Shaping an antibody against an IS5 family transposase

The surface this antibody covers is made mostly of two helical stretches and their adjoining loops, where charged side chains mix with serines and a tyrosine. It belongs to an IS5 family transposase from the TACK group of archaea.

Target sequence: MIGYDGFKHRKGSKIHVCVDEHSMPLSIALGAGNEHDSKRIDELLEGLKEAPKELYADSAYDTEAIRYRLSSMNVEANIPVNPRNGRKPKPYNAELYKRMRSAVKRFYGWLKSFRRITARYERMAAIYKAFITIACITIHLRYGI

Starting antibody variable domains: VH: QVQLQESGPGLVKPSETLSLTCTVSGFIEDYYNPHWVRQAPGKGLEWLGVIRSNGNTNYNTPFTSRLTISVDTSKNQFSLKLSSVTAADTAVYYCARQKRGTFDHWGQGTLVTVSS VL: EIVLTQSPDFQSVTPKEKVTITCRASQSVYNFLHWYQQKPDQSPKLLIKHTKKALSGIPSRFSGSGSGTDFTLTINSLEAEDAATYYCQQDLGPPLTFGQGTKLEIK

Computed backbone of the complex, before any changes:
């Protein structure tokens, strides 16, 4: 199972991440803040060594585009229904949802400690992604056990 | 290895219901999101719809009132029903597996002719 | 609904020549654009997924390019066995749509 979120920064970029239950980053992608999230979700899931069976994300990701994308990849969408979307509530594992949301938030808390991530001095997206990758490696070394 | 095979009547009278079955050999969890696609003689491919693993369906707009897609997991079968058919529904009907967004496995197709 | 418009509808080509088929989407589909080959009396066969990723076993003469709304399938040195109809398809979301097809014939 994996937790997903996208973290938007002031320079119009969005950091998309998948984490495990221990907040370890499994895949990252950098995208524009105004693009559809489904493209980066597809990229993230392709970057994983093994296809996940379950994905957890908050109700902001309760969209037909994201649900279709996850379904097309045979991934169970554990996303709370947003009542504004006119959908009926669907069962999901609320306890695992809370754990996976906490795991994603903890990872982002660690990532924010890297000044080059939060202040983004790099003009090229490839260089900025390289710093995010280095931060992810450092997080694995510091917190991965 | 996945294999898909369409079956059903090759001739249907106008105003009746077209009913087809897609039989899947292999592990059915690998075949979630079965789609139906058709091709009128000499024409292009037309997507009809999908049923997802959670039971939700999406139908192409012209078919929303006439199309039903269902699954019988105990028989490894997907079904297509298209009501109130006309000659315009004469086509080769395919079932297809969606994997990572693409149709990587197709059935052989079955021609259904709508004629009195 | 996302409309995919292919060009040309039909082309008669000489072996060994380069063939280019285009697909234009009515709105951005990002890289969710795929190419299929269909020979007479056969089911479609997936050639290229996600704009440019050729499947295993697809000859290297086939390549895909583009992004957003403008996409291209290229056959760099056409062979007789490549005579077929080619379709682009988008899966950004339902309804899924196909281009109208491009038929290639060998001179």
């Amino acid at each position: 199972m994996i937790g997903y979120d996208g973290f938007k920064h002031r320079k119009g970029s969005k950091i998309h991440v998948c984490v495990d239950e221990h907040s370890m980053p499994l895949s990252i992608a950098l995208g524009a803040g105004n693009e559809h999230d489904s493209k980066r979700i597809d990229e993230l899931l392709e970057g994983l060594k093994e296809a996940p069976k379950e994905l957890y994300a908050d109700s902001a990701y309760d969209t037909e585009a994201i649900r279709y994308r996850l379904s097309s990849m045979n991934v169970e969408a554990n996303i709370p229904v947003n009542p504004r979307n006119g959908r009926k509530p669907k069962p999901y594992n609320a306890e695992l949802y809370k754990r996976m949301r906490s795991a994603v938030k903890r990872f982002y808390g660690w990532l924010k400690s890297f000044r080059r991530i939060t202040a983004r001095y790099e003009r090229m997206a490839a260089i900025y992604k390289a710093f995010i990758t280095i931060a992810c490696i450092t997080i694995h070394l510091r917190y991965g056990i | 290895q996945v294999q898909l095979q369409e079956s059903g009547p090759g001739l249907v009278k106008p105003s009746e219901t077209l009913s087809l079955t897609c039989t899947v050999s292999g592990f059915i969890e690998d075949y979630y999101n079965p789609h139906w696609v058709r091709q009128a003689p000499g024409k292009g491919l037309e997507w009809l719809g999908v049923i997802r693993s959670n039971g939700n369906t999406n139908y192409n707009t012209p078919f929303t009132s006439r199309l039903t897609i269902s699954v019988d997991t105990s028989k490894n079968q997907f079904s297509l029903k298209l009501s109130s058919v006309t000659a315009a529904d004469t086509a080769v009907y395919y079932c297809a597996r969606q994997k990572r967004g693409t149709f990587d496995h197709w059935g052989q197709g079955t021609l259904v002719t709508v004629s009195s | 609904e996302i409309v995919l418009t292919q060009s040309p509808d039909f082309q008669s080509v000489t072996p060994k020549e380069k063939v280019t088929i285009t697909c234009r989407a009515s709105q951005s589909v990002y890289n969710f654009l795929h190419w299929y080959q269909q020979k007479p009396d056969q089911s479609p066969k997936l050639l290229i997924k996600h704009t440019k990723k050729a499947l295993s076993g697809i000859p290297s003469r086939f390549s895909g390019s583009g992004s957003g709304t403008d996409f291209t399938l290229t056959i760099n040195s056409l062979e007789a066995e490549d005579a077929a109809t080619y379709y682009c398809q988008q899966d950004l979301g339902p309804p899924l749509t196909f281009g109208q097809g491009t038929k290639l014939e060998i001179k």

Residues are numbered sequentially along each chain, not by an antibody convention. Antibody positions are marked heavy-chain or light-chain, and all others belong to the target. Every structure and every shift in binding here is computed; none is measured.

At the outset, the heavy chain lies mainly against target Y68, S71, S72 and N74, while the light chain reaches from Y68 and R69 across to H36, K39 and D42. Each mutant is made from the current lead and compared with it, beginning with the starting design.

Problem: Light-chain F32 rests against S38, K39, D42 and R69, while light-chain L92 grazes H36, S38, Y68 and R69. What do F32Y and L92Y do together?

Solution: The predicted effect is strongly negative. The mutant cannot be placed reliably on the target, and this pairing cannot tell us which tyrosine is responsible.

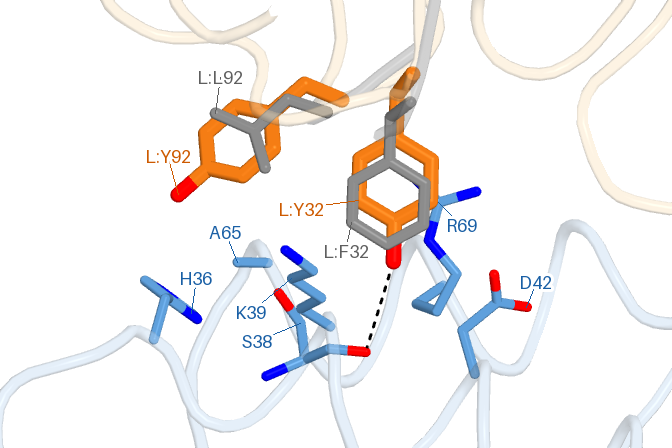
Light-chain F32Y and L92Y near target H36, K39, D42 and R69, with old side chains gray, new ones orange and target residues blue. Throughout, dashed lines are the polar contacts of just the one model drawn; only those that persist from model to model count as bonds in the text.

Problem: Light-chain D91 hydrogen-bonds to Y68 and holds R69 through a salt bridge and a backbone hydrogen bond. How does D91E fare?

Solution: This mutant is expected to be a much weaker binder, and no dependable complex emerges. The charge is unchanged, so the extra length may be awkward in this version of the loop.

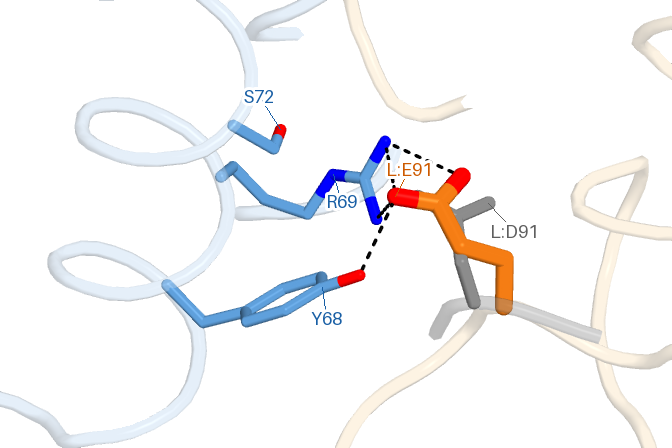
Light-chain D91E beside target Y68, R69 and S72.

Problem: What does light-chain L92Y do alone, replacing the leucine that skims H36, S38, Y68 and R69?

Solution: Predicted binding is far weaker, with no clear position on the target. A large aromatic ring may not fit where the leucine sits.

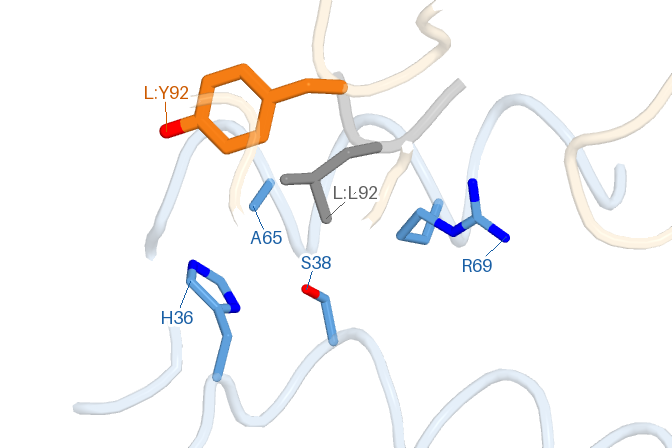
Light-chain L92Y among target H36, S38, A65 and R69.

Problem: Heavy-chain S53 has no consistent contact with the target. What if S53M accompanies light-chain L92Y, at that lightly touching leucine?

Solution: The predicted effect is large and negative, and the placement is uncertain. The tyrosine is the likely cause, since it does similar damage alone.

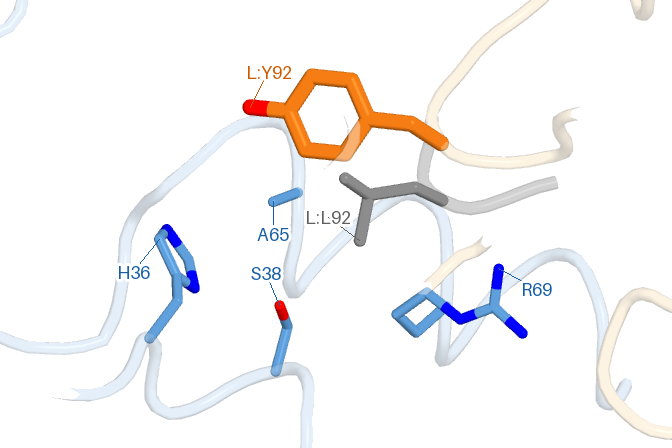
Light-chain L92Y with target H36, S38, A65 and R69.

Problem: Light-chain Y30 lies against E35, H36 and K39 and hydrogen-bonds to the H36 backbone. What comes of pairing Y30S with heavy-chain S53M, at the serine with no regular partner?

Solution: The mutant is expected to be a stronger binder and becomes the current lead, with both changes kept. The new serine only brushes K39, and the methionine finds no lasting contact. Elsewhere, light-chain L92 settles against H36, heavy-chain Y31 gains a backbone hydrogen bond to N74, and heavy-chain R52 trades its E64 salt bridge for a hydrogen bond to S71, while heavy-chain N33 loses one to S71. The antibody may be seating itself differently, but neither change can be credited alone.

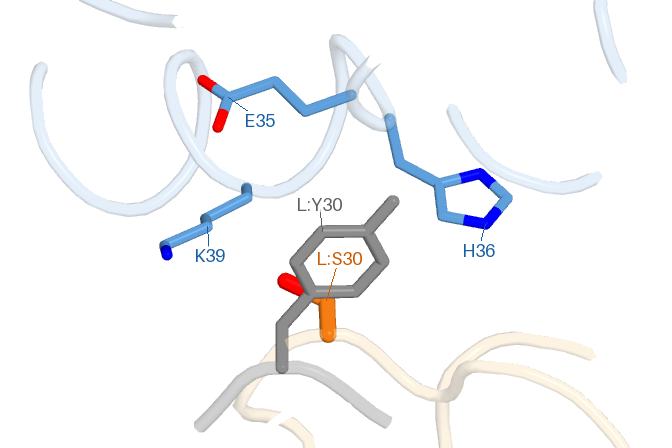
Light-chain Y30S beside target E35, H36 and K39.

Problem: Light-chain F32 still sits against S38, K39, D42 and R69. What does F32Y do by itself?

Solution: A weaker binder is expected. The tyrosine hydrogen-bonds to D42 and stays against R69 but gives up S38 and K39, and light-chain L92 leaves H36. The new bond apparently does not repay the lost packing.

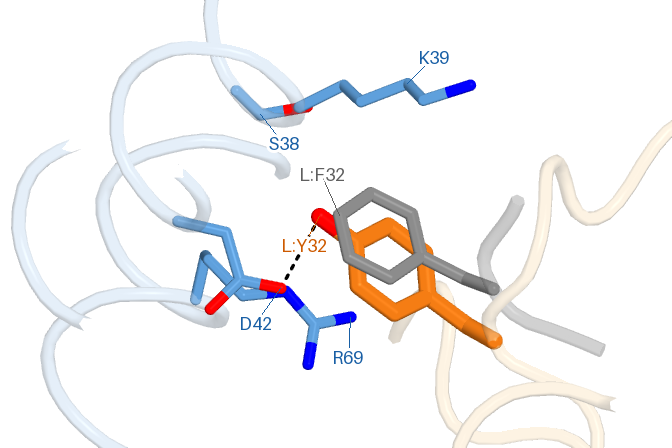
Light-chain F32Y among target S38, K39, D42 and R69.

Problem: Light-chain P94 leans on Y68. How does P94M do alongside light-chain F32E, which replaces the ring lying against S38, K39, D42 and R69?

Solution: The predicted effect is sharply negative, leaving no trustworthy structure. Glutamate could be repelled by D42, and losing proline could loosen the loop, but the two effects cannot be separated.

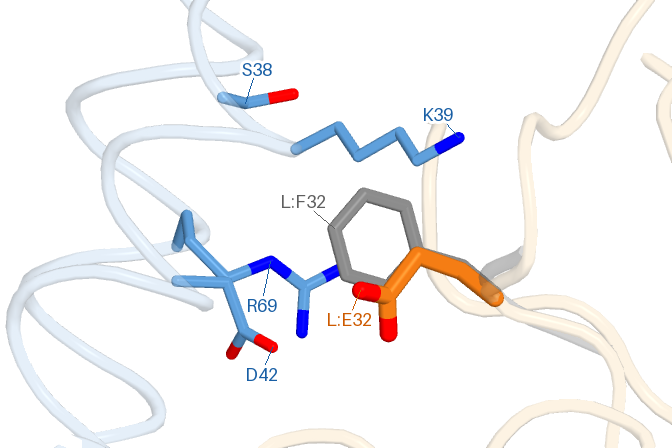
Light-chain F32E, overlaid on the earlier design's pose, near target S38, K39, D42 and R69.

Problem: Heavy-chain R52 hydrogen-bonds to S71, and light-chain D91 grips Y68 and R69. What happens with heavy-chain R52K plus light-chain D91E?

Solution: This is expected to be a far weaker binder, with no settled arrangement on the target, although both charges are preserved. The glutamate is costly even alone, so we learn little about the lysine.

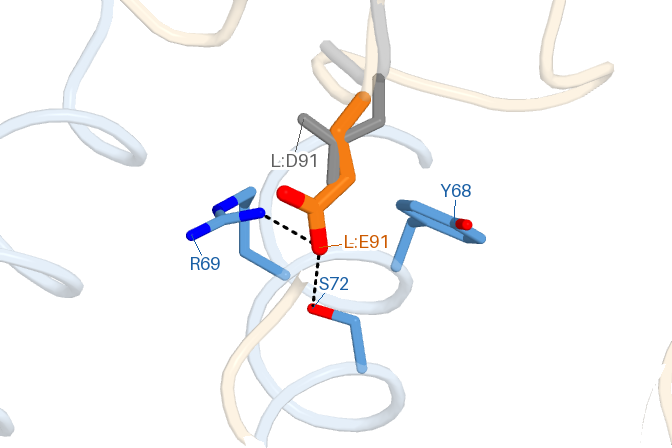
Light-chain D91E facing target Y68, R69 and S72.

Problem: What if heavy-chain R52Y replaces the arginine bonded to S71?

Solution: The predicted effect is positive, and this mutant becomes the current lead. The tyrosine lies against S71 and S72, whose small side chains probably let a flat ring come close. In the heavy chain, M53 now touches target N74, R100 rests against target E46, and N33 moves its hydrogen bond from the backbone of target S71 to that of S72. Heavy-chain Y31 loses its bond to N74, and heavy-chain Q98 its packing against S72.

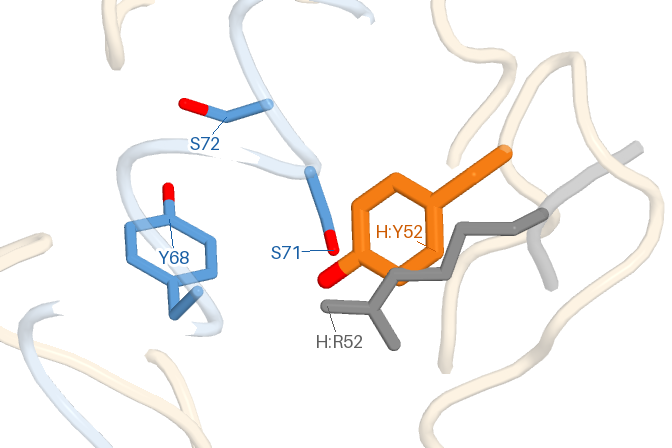
Heavy-chain R52Y beside target Y68, S71 and S72.

Problem: Heavy-chain R100 touches E46 and forms a salt bridge with it, while light-chain P94 meets Y68. What follows from heavy-chain R100N with light-chain P94V?

Solution: A much weaker binder is predicted, with no credible placement. Asparagine cannot supply the salt bridge and valine may reshape the loop, so either could be responsible.

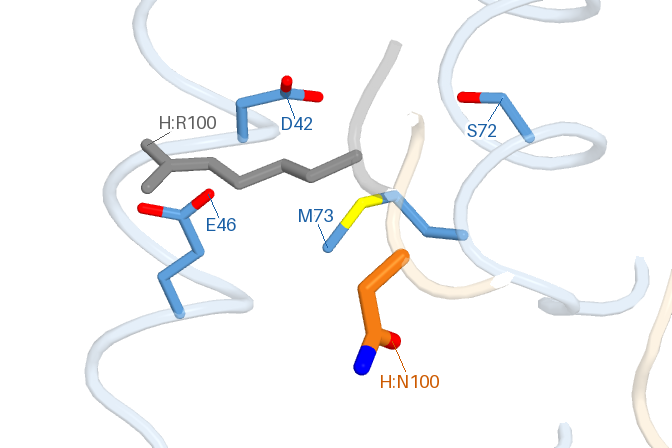
Heavy-chain R100N near target D42, E46, S72 and M73.

Problem: Light-chain D91 bonds to Y68 and R69. What does D91L do?

Solution: The predicted effect is heavily negative, and the complex is poorly defined. Leucine resembles aspartate in shape but has no carboxylate, which suggests that well-placed polar bonds matter.

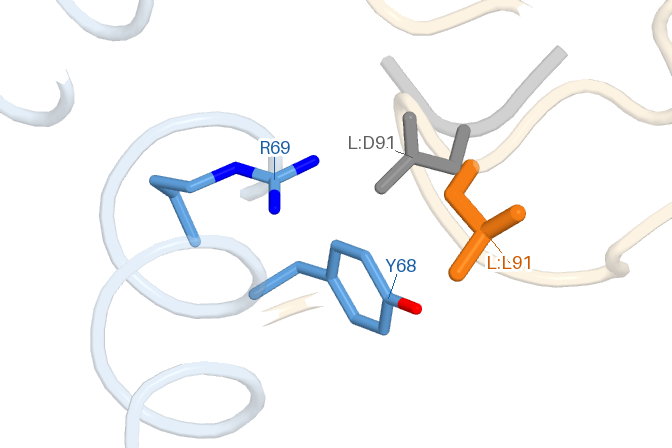
Light-chain D91L beside target Y68 and R69.

Problem: Light-chain S28 just reaches H36, and light-chain F32 covers S38, K39, D42 and R69. How do S28M and F32W fare together?

Solution: This mutant is expected to be a far weaker binder. The methionine has no stable partner, the tryptophan keeps only D42 and R69, and light-chain L92 loses contact with A65. The larger ring may fit poorly, although its effect is not isolated.

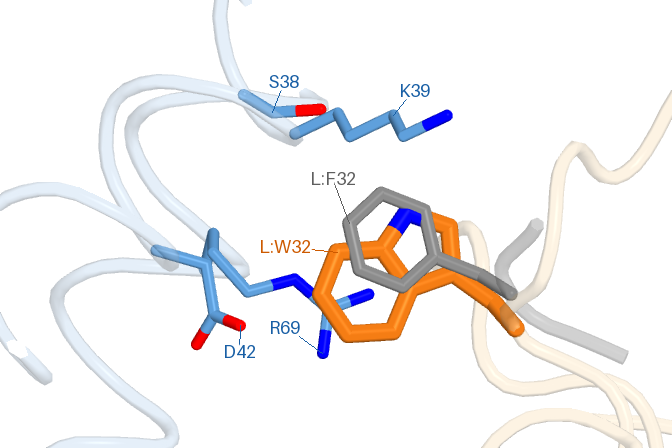
Light-chain F32W among target S38, K39, D42 and R69.

Problem: With light-chain S28 grazing H36 and light-chain D91 bonded to Y68 and R69, what do S28R and D91P do?

Solution: Predicted binding falls steeply, and no reliable complex forms. Proline removes the carboxylate and constrains the backbone, a plausible cause, though the arginine may contribute.

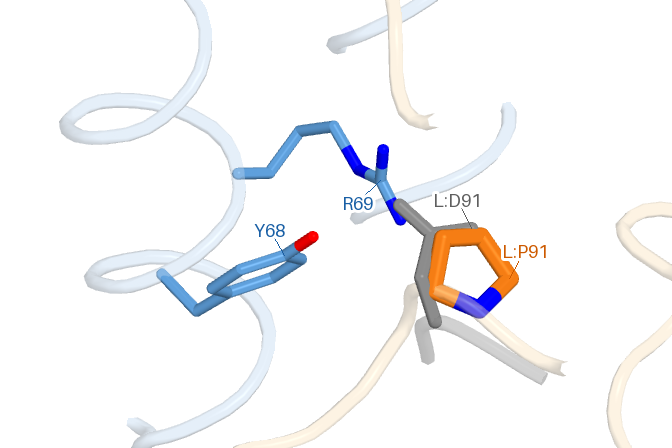
Light-chain D91P, overlaid on the earlier design's pose, near target Y68 and R69.

Problem: Heavy-chain Y52 lies across S71 and S72. What is the effect of Y52L?

Solution: It is predicted to be strongly negative. Leucine hardly reaches Y68 and S71, while light-chain D91 loses its hold on Y68 and light-chain L92 leaves A65. The tyrosine seems to help position both chains in a way that leucine cannot.

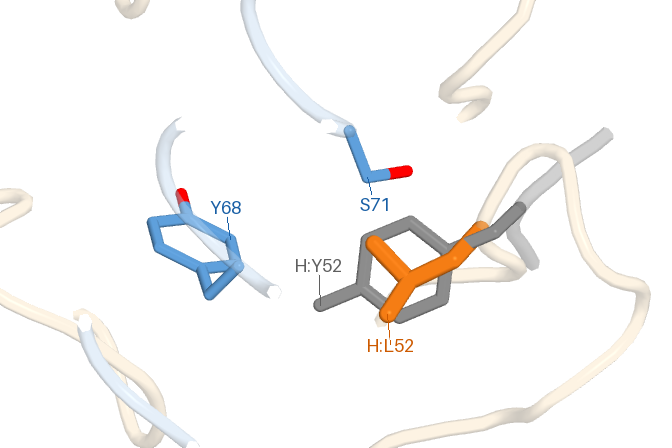
Heavy-chain Y52L near target Y68 and S71, with the earlier antibody overlaid on the mutant's pose.

Problem: Light-chain N31 rests on K39, and light-chain L92 on H36 and A65. What comes of N31K with L92S?

Solution: The mutant is expected to be a weaker binder. The lysine keeps K39 and adds a salt bridge to D42, light-chain K53 gains one to E46, and light-chain P94 reaches E64. The serine, however, only skims A65, Y68 and R69. Losing the leucine's packing may outweigh the new charge pairs, though neither change is tested alone.

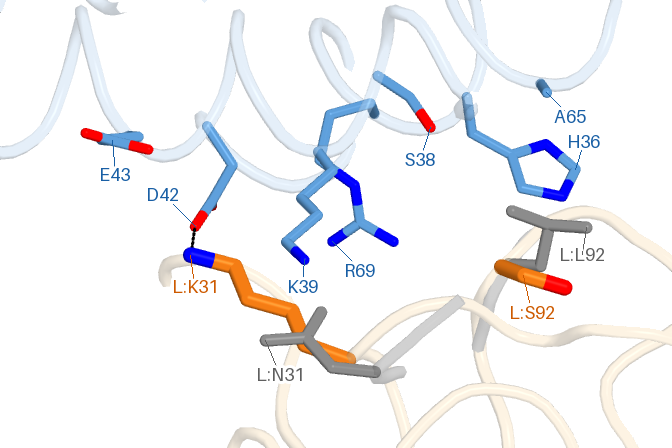
Light-chain L92S and N31K among target H36, K39, D42, A65 and R69.

Problem: Light-chain G93 makes faint contact with Y68, while light-chain D91 bonds to Y68 and R69. How do D91E and G93M fare together?

Solution: The predicted effect is positive, and both changes pass into the current lead. Glutamate keeps all of the aspartate's contacts, and methionine adds packing against E64 and A65. Light-chain S28 gains a backbone hydrogen bond to H36, while heavy-chain R100 no longer rests against E46. Glutamate does badly in the earlier mutants, so its surroundings evidently matter. The methionine may accommodate it, but so may heavy-chain Y52, which those mutants lack.

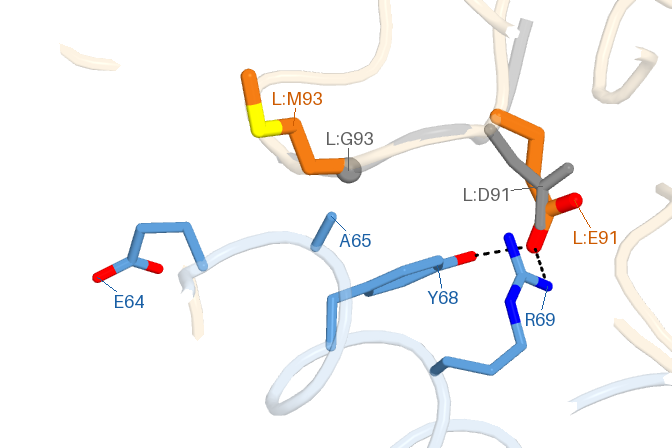
Light-chain D91E and G93M beside target E64, A65, Y68 and R69.

Problem: Heavy-chain Y31 lies against M73 and N74, and light-chain E91 bonds to Y68 and R69. What follows from heavy-chain Y31N with light-chain E91K?

Solution: A weaker binder is predicted. The asparagine trades the ring's packing for a hydrogen bond to N74, and the lysine keeps only its backbone bond to R69. Heavy-chain Q98 gains a hydrogen bond to the S72 backbone, and heavy-chain R100 a salt bridge to E46. A positive charge beside R69 is probably unfavorable, but the lost ring could also matter.

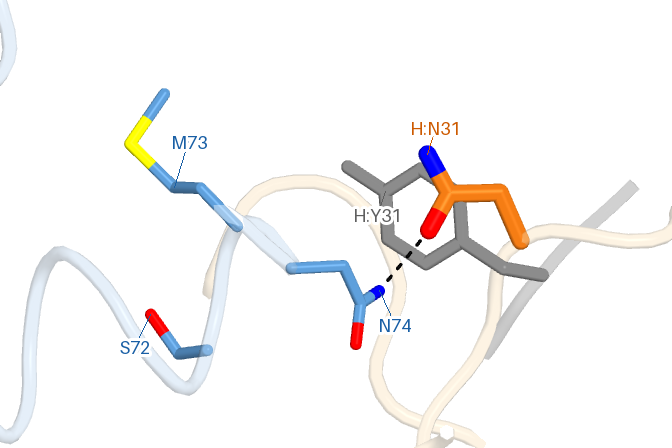
Heavy-chain Y31N near target S72, M73 and N74.

The best design overall carries heavy-chain R52Y and S53M with light-chain Y30S, D91E and G93M. It is expected to be a far stronger binder than the start, and its interface is modelled with confidence.

Final antibody variable domains: VH: QVQLQESGPGLVKPSETLSLTCTVSGFIEDYYNPHWVRQAPGKGLEWLGVIYMNGNTNYNTPFTSRLTISVDTSKNQFSLKLSSVTAADTAVYYCARQKRGTFDHWGQGTLVTVSS VL: EIVLTQSPDFQSVTPKEKVTITCRASQSVSNFLHWYQQKPDQSPKLLIKHTKKALSGIPSRFSGSGSGTDFTLTINSLEAEDAATYYCQQELMPPLTFGQGTKLEIK

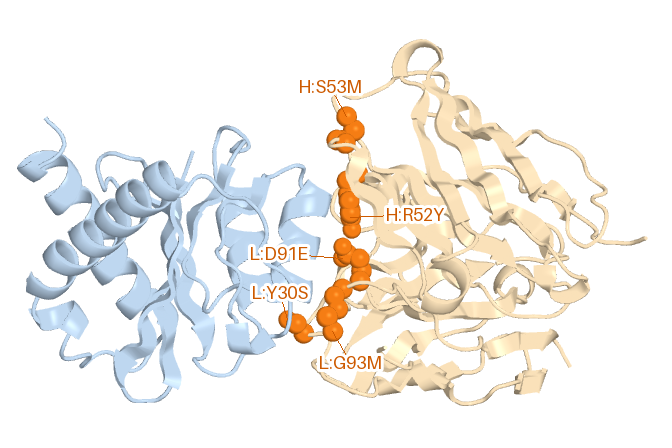
The whole final complex, with the target pale blue, the antibody pale orange and the side chains that differ from the start as orange spheres.

The predictions favor a binder centered on target Y68 and R69. An acidic side chain at light-chain 91 bonds to both, with the choice of aspartate or glutamate depending on its surroundings, while heavy-chain Q98 and light-chain P94 and L96 gather around Y68. A ring is favored on either side: phenylalanine at light-chain 32 against S38, K39, D42 and R69, and tyrosine at heavy-chain 52 over S71 and S72. Leucine and methionine at light-chain 92 and 93 supply nonpolar packing near A65. That methionine, like the one at heavy-chain 53 and the small serine at light-chain 30, is supported only as part of a pair.

The predictions argue most directly against tyrosine at light-chain 32 or 92 and leucine at light-chain 91 or heavy-chain 52. Paired changes also caution against tryptophan or glutamate at light-chain 32, proline or lysine at light-chain 91, serine at light-chain 92, and replacing light-chain P94 or heavy-chain R100. On this surface, they generally favor keeping snug packing over trading it for an extra hydrogen bond or salt bridge.